A tyrosine on a helix of the YolD-like protein from Marininema sits at the center of this binding site, offering a ring to pack against and polar atoms for hydrogen bonds. The binder is a nanobody, and each mutant is built on the best version so far, the working design. All structures and shifts in binding here come from computation, not experiment.

Target: MSKTTYELVFDQRLQIRKPLLHVDYEELSLEEQEQFEWLCQEICAEIPPRIQELEAIYMKSFEVLYFAEDDATFFQLTTEMNELSCLIADLNVLFLHIEGKFIQTSVHA

Starting nanobody: EVQLVESGGGLVQAGESLRLSCAASGSIASAEIAGWYRQPPGKQREGVAAIANDGRLMYAESVKGRFAISKANAKNTVYLQMNSLRPEDTAVYYCKVLLGGVFYWGQGTQVTVSS

Predicted structure:
Amino acid sequence: MSKTTYELVFDQRLQIRKPLLHVDYEELSLEEQEQFEWLCQEICAEIPPRIQELEAIYMKSFEVLYFAEDDATFFQLTTEMNELSCLIADLNVLFLHIEGKFIQTSVHA
Amino acid sequence: EVQLVESGGGLVQAGESLRLSCAASGSIASAEIAGWYRQPPGKQREGVAAIANDGRLMYAESVKGRFAISKANAKNTVYLQMNSLRPEDTAVYYCKVLLGGVFYWGQGTQVTVSS
Repeated sequence: MSKTTYELVFDQRLQIRKPLLHVDYEELSLEEQEQFEWLCQEICAEIPPRIQELEAIYMKSFEVLYFAEDDATFFQLTTEMNELSCLIADLNVLFLHIEGKFIQTSVHA
Repeated sequence: EVQLVESGGGLVQAGESLRLSCAASGSIASAEIAGWYRQPPGKQREGVAAIANDGRLMYAESVKGRFAISKANAKNTVYLQMNSLRPEDTAVYYCKVLLGGVFYWGQGTQVTVSS
């Protein structure tokens, strides 16, 4: 039984909250729409710092891998870099999705 | 097994540009890293530039803003555009590629920059 019109669900892989609507956006009250949009803006503000953090780890691993010789860590570093690349891509997609779907075109732009 | 052949080296004057090419005998589309090293006369080999599979780049501080690395997967080729060359850029330039967990090296191409 759901008594909420929306919720935030934490994504363990991306380490970010995601909005989930239980009703169509138009079925929210005006107060609910303002609160939901504010939360979506807050989530979108959290994504770029998370991406920057993952990019810093990626670049550190890249530096280590390029200067390493024949080392058993090559496989682990390339796997980690691939995983980080996927996470960063998925965060960018999430940002665009939330911004485009739940944060309507700014009336001030 | 992949063979790497560098080309585009030569003698130029300070301030001029050169474009190095590294042609691979097989596909490098899945290469984890492709890049360039150089060995200046009487000095140890040093990293110059690298490009990761997802397009991220790394440059030695001494070449940032002057050199640009790129990879054309359709041509199995790695490029190094070298602008605003200086006498200290004089070196043998080597292509280096990490593919399938194995590093491959080219034979090197000489770049000489006169003042």

Numbering runs sequentially along each chain, with no antibody scheme. At the start, binder I33, Y37 and A50 surround that tyrosine, target Y66. The CDR2 loop covers target E55 through E63, while CDR3 reaches target L65 and F74.

## G101L+F103W

What do two larger side chains do in CDR3?

Result: G101L+F103W is favored by the calculation and becomes the working design. Where glycine only grazed target F74, L101 packs against F74, F75 and T78. The ring at binder position 103 moves from target F74 to L65 and Y66.

Binder Y37 gains contact with target E69, while binder E32, K96 and L98 each lose an interaction. Broader hydrophobic coverage probably outweighs those losses, though neither mutation can be credited alone.

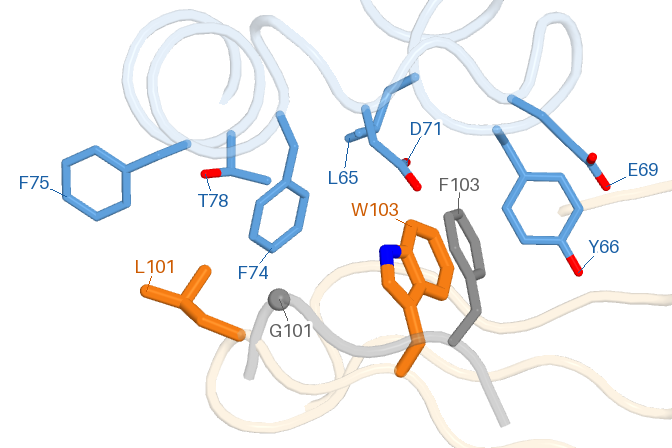
G101L+F103W, with old side chains gray, new ones orange, and target residues including L65, Y66, F74 and T78 blue. In every panel, a dashed line is a polar contact in that particular model; the description keeps to bonds found in a majority of the models.

## R56D

Can an acid replace the arginine in CDR2?

Result: R56D is far less likely to bind, by the model. Arginine forms a salt bridge with target E55 and lies along Y58 and M59, whereas the mutant finds no reliable pose. Aspartate is probably too short for that packing, and it brings negative charge toward E55.

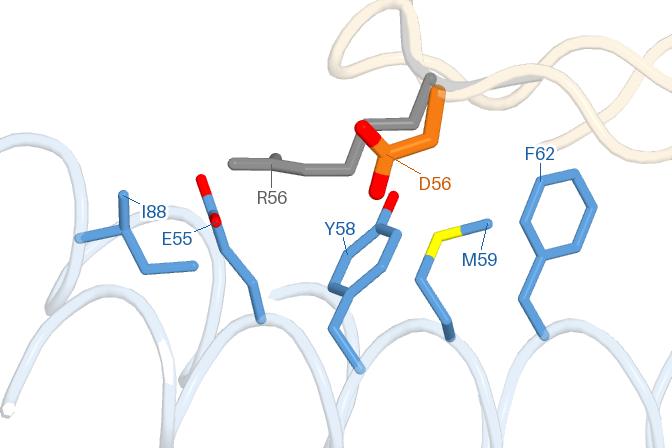
R56D laid onto the earlier pose, near target E55, Y58 and M59.

## I33L

Does it matter where this CDR1 side chain branches?

Result: The calculation strongly disfavors I33L. Isoleucine fits against target F62, L65 and Y66, but with leucine the nanobody cannot be placed confidently. The two are the same size and similarly hydrophobic, so shape may be what matters.

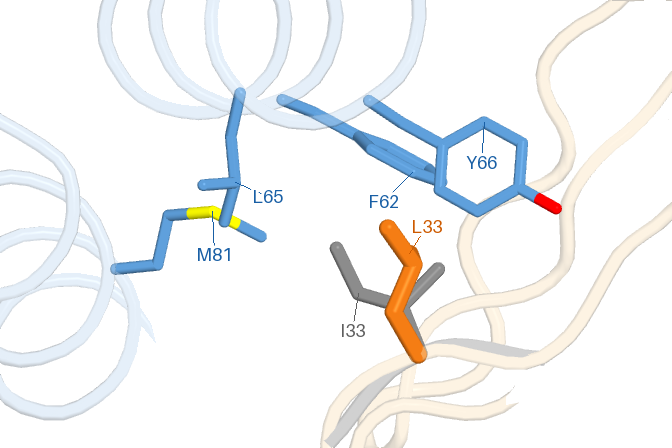
I33L overlaid on the earlier pose, beside target F62, L65 and Y66.

## A34F+L57W

What if two positions on the fringe of the interface become aromatic?

Result: A34F+L57W is strongly disfavored by the calculation. A34 in CDR1 only brushes target Y66, as L57 in CDR2 does target M59 and F62. The rings might crowd the nanobody itself, but there is no dependable pose to check.

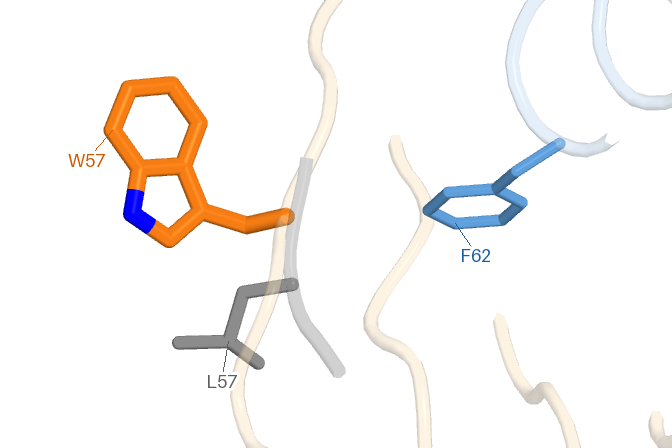
L57W beside target F62.

## M58I

How does a branched side chain compare with flexible methionine in CDR2?

Result: By the model, M58I is more likely to bind, and it is carried forward. Isoleucine keeps methionine's contacts with target F62, E63 and F67 and trades M59 for Y66. A stiffer hydrophobic group plausibly suits this aromatic cluster, even though binder Y37 loses a hydrogen bond to target E69.

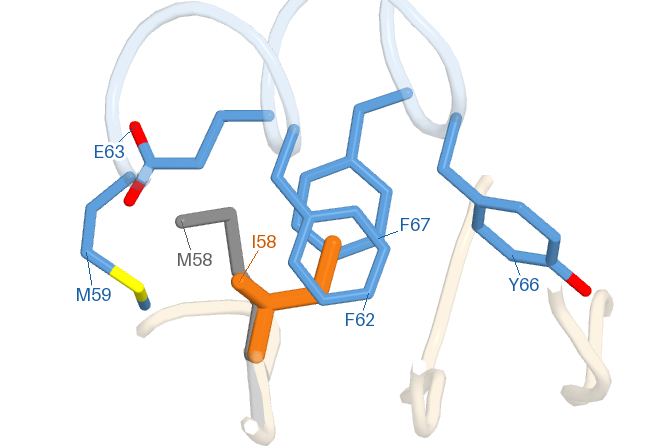
M58I among target M59, F62, E63, Y66 and F67.

## R56L

Can a hydrophobic side chain do the arginine's job?

Result: R56L is heavily disfavored by the calculation. No convincing complex emerges. Leucine could in principle pack on target Y58 and M59, but it offers E55 no polar partner, which may contribute to the loss.

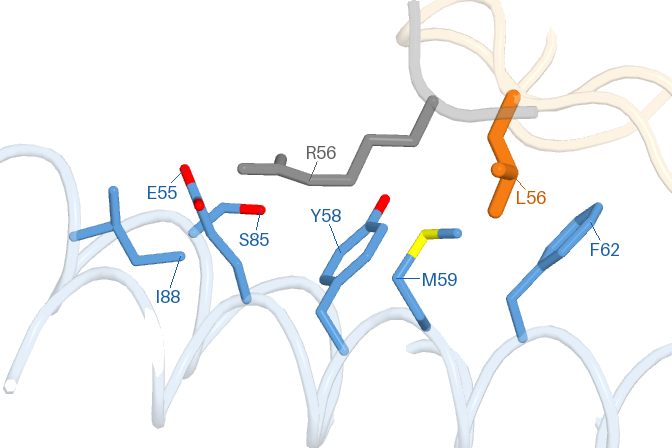
R56L near target E55, Y58, M59 and F62.

## R56K+L98P

What about lysine at binder position 56, together with proline in CDR3?

Result: The model makes R56K+L98P much less likely to bind. Its placement on the target is uncertain. Lysine keeps the charge facing target E55 but lacks arginine's flat tip, while proline replaces a leucine touching target F74 and constrains the backbone. Either could be responsible.

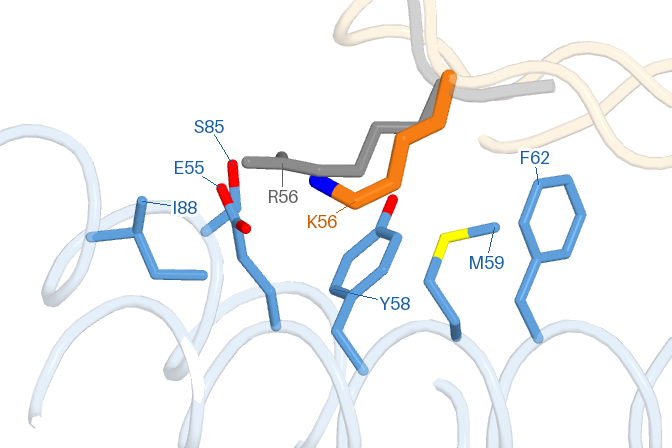
R56K laid onto the earlier pose, with target E55, Y58 and M59.

## I58P+L98Y

How does proline in CDR2 fare alongside tyrosine in CDR3?

Result: I58P+L98Y is disfavored by a wide margin in the calculation. It replaces the isoleucine resting on target F62, E63, Y66 and F67 and the leucine on F74, and yields no trustworthy pose. Proline may distort its strand, or tyrosine may be too bulky.

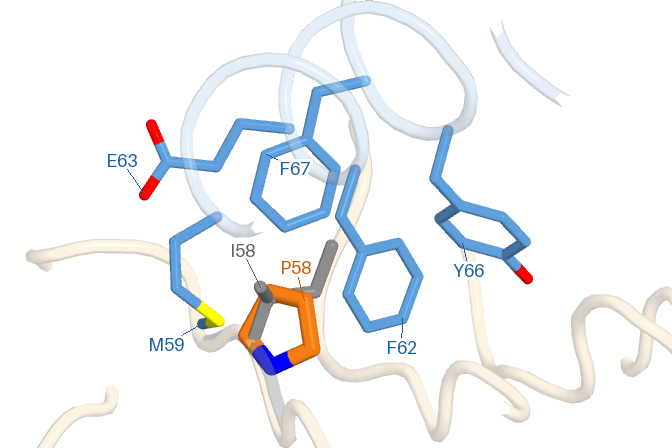
I58P overlaid on the earlier pose, facing target F62, E63, Y66 and F67.

## I51L+I58V

What do two conservative mutations in CDR2 change?

Result: I51L+I58V is far less likely to bind, according to the model. Binder I51 hardly reaches target F62, whereas I58 sits against the aromatic cluster. Valine could leave a gap and leucine could shift the loop, but without a settled pose the contacts cannot say.

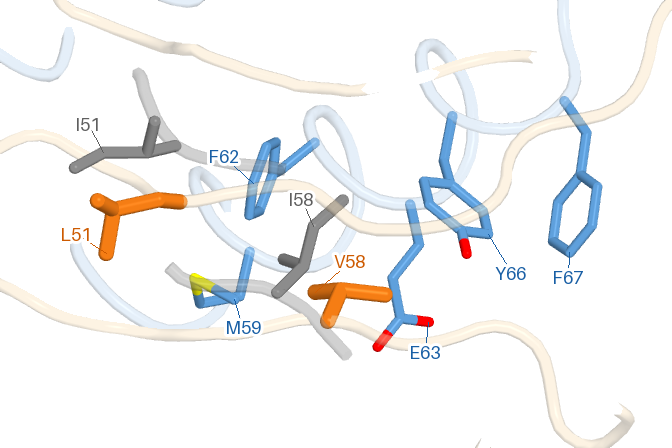
I51L+I58V near target F62, Y66 and F67.

## Y59F+L101F

What happens with a new phenylalanine in both CDR2 and CDR3?

Result: The calculation sharply disfavors Y59F+L101F. Binder Y59 only skims target F67, while L101 packs on target F74 and T78. The mutant has no clear docking position, so a missing hydroxyl and an ill-fitting ring both remain possible causes.

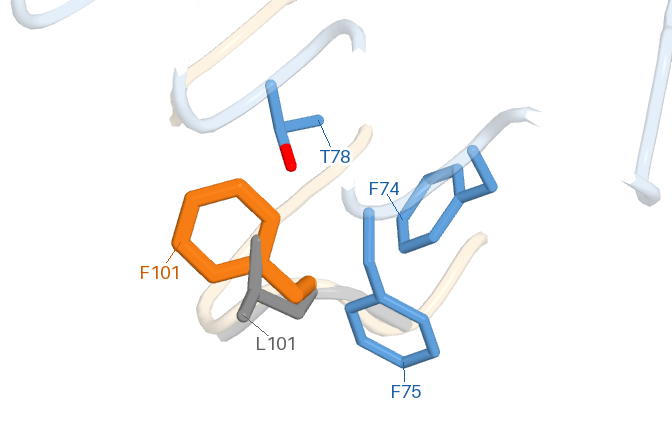
L101F laid onto the earlier pose, beside target F74, F75 and T78.

## A52S+R56Y

How does CDR2 respond to a pair of hydroxyl-bearing side chains?

Result: A52S+R56Y is favored by the calculation and becomes the working design. Tyrosine replaces the salt bridge to target E55 with a hydrogen bond, keeps the packing on Y58 and M59, and extends it to E55 and F62.

Serine retains alanine's contact with target F62 and adds a hydrogen bond to target Y58, against which binder D54 now packs too. The pair seems to suit a patch that mixes hydrophobic surface with polar groups.

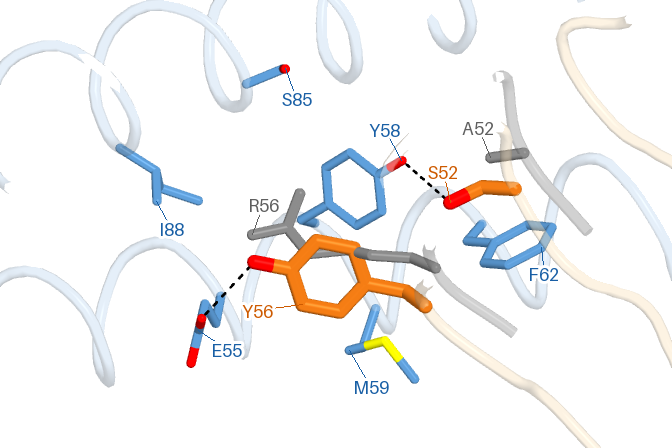
A52S+R56Y with target E55, Y58, M59 and F62.

## S52A+Y56F

What if the ring stays and both hydroxyls go?

Result: S52A+Y56F is much less likely to bind, by the model. Both positions keep their packing partners, but the hydrogen bonds to target Y58 and E55 vanish, suggesting that one or both matter. Bonds elsewhere shift too: binder G35, Y37 and K96 lose links to target Y66 or F67, while binder A49 gains one to Y66.

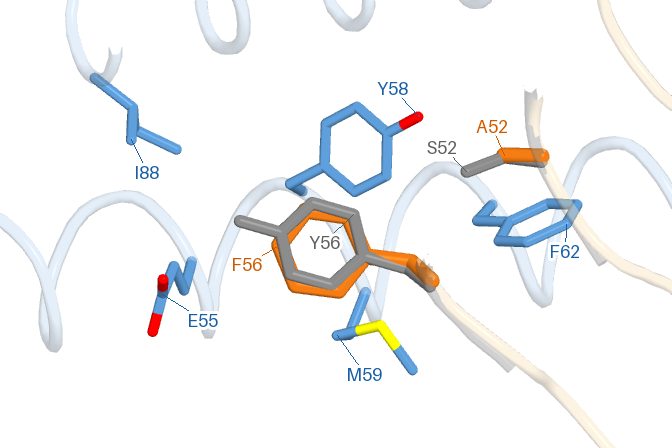
S52A+Y56F near target E55, Y58 and F62.

## I33L+A50L

How do two leucines fare at the center of the interface?

Result: The calculation strongly disfavors I33L+A50L. Both original residues touch target F62 and Y66, but the mutant docks differently, with L33 on target A45 and E46 and L50 on target W38. The alanine's space may be too tight for leucine, although I33L was already costly alone.

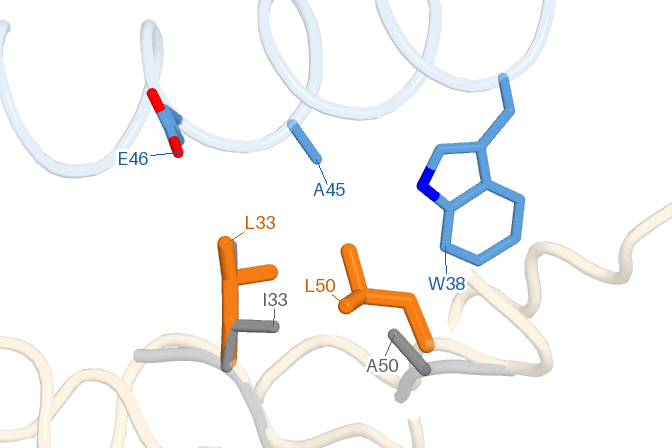
I33L+A50L with the old binder laid onto the new pose, near target W38, A45 and E46.

## I33L+Y56R

What does leucine in CDR1 do when arginine returns to CDR2?

Result: By the model, I33L+Y56R is far less likely to bind. Leucine touches the same target residues as isoleucine, so its contacts reveal no penalty. Arginine restores the salt bridge to target E55 but gives up the ring's packing on E55 and F62. Binder D54 also stops packing on target Y58, and binder K96 loses a salt bridge to target E69. Both mutations may contribute.

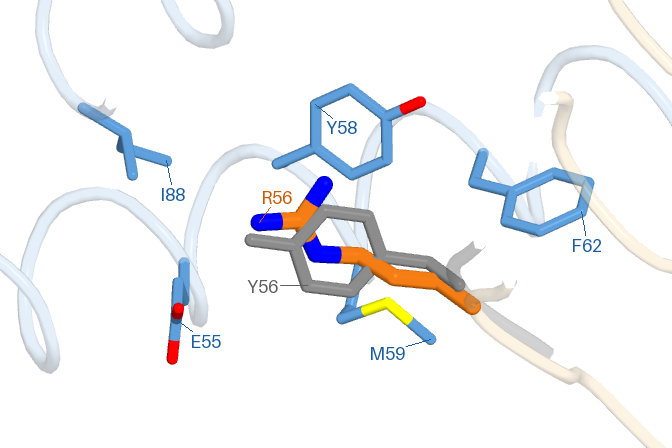
Y56R beside target E55, Y58, M59 and F62.

## Y56I+Y59F

Can two CDR2 tyrosines give way to purely hydrophobic residues?

Result: Y56I+Y59F is disfavored by the calculation. I56 holds on to target Y58 and M59 but loses E55 and F62, while binder F59 grazes target F67 as before. Position 56 is therefore the likelier cause. Binder S52 gains packing on target Y58, which may help explain why the drop is milder than for S52A+Y56F.

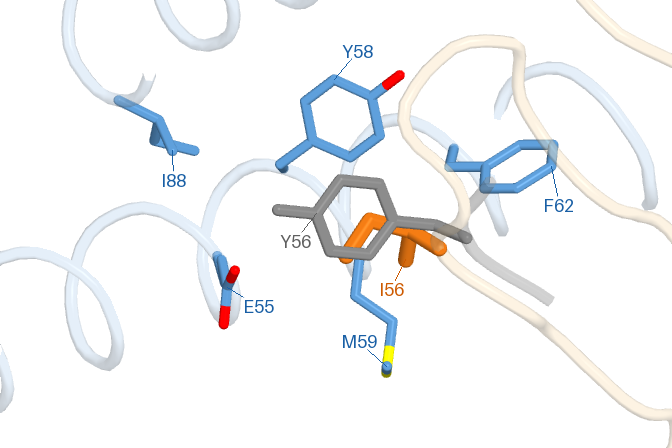
Y56I near target E55, Y58, M59 and F62.

## I58V+L101E

What comes of a shorter side chain in CDR2 and a charge in CDR3?

Result: I58V+L101E is heavily disfavored by the calculation. Valine keeps target F62, E63 and F67 but no longer reaches Y66. Glutamate makes no lasting contact where leucine covered target F74 and T78, probably because that surface offers little to a charge. Binder G35, Y37 and R45 also lose polar links to the target, while binder A49 gains one.

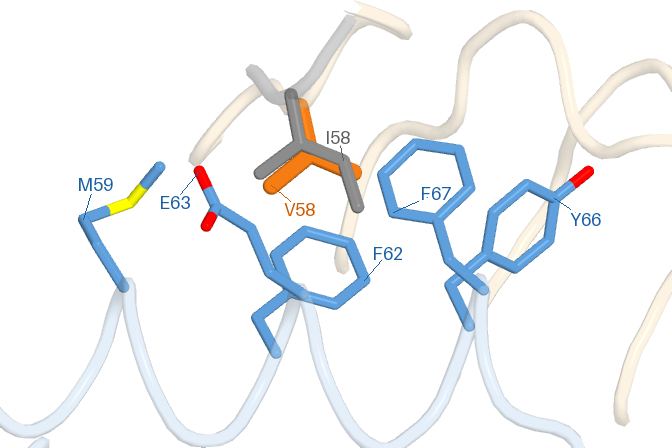
I58V among target F62, E63, Y66 and F67.

## What this target wants

The best design carries A52S+R56Y+M58I+G101L+F103W. It has a confidently predicted interface and, by the model, is far more likely to bind than the starting nanobody.

Final nanobody: EVQLVESGGGLVQAGESLRLSCAASGSIASAEIAGWYRQPPGKQREGVAAISNDGYLIYAESVKGRFAISKANAKNTVYLQMNSLRPEDTAVYYCKVLLGLVWYWGQGTQVTVSS

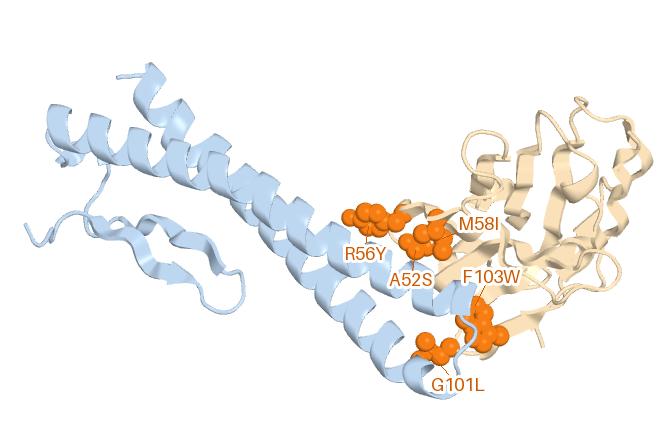
The final complex, with the target pale blue, the binder pale orange and the side chains that differ from the start as orange spheres.

The predictions favor a close hydrophobic fit around target F62 and Y66, supplied by binder I33, a small A50 and I58. Binder G35, W36, Y37 and K96 add hydrogen bonds to target Y66, and binder R45 and K96 pair with target E69. In CDR3, the favored combination is L98, L101 and W103 around target F74.

Near target E55 and Y58, the model prefers packing combined with hydrogen bonds, from binder S52, D54 and Y56. It disfavors every mutant tried that puts an acidic or purely hydrophobic residue at binder position 56, or leucine at 33. Proline or valine at 58, a larger residue at 50, and replacements for L98 or L101 also look unpromising in the predictions, though each appears only alongside another mutation.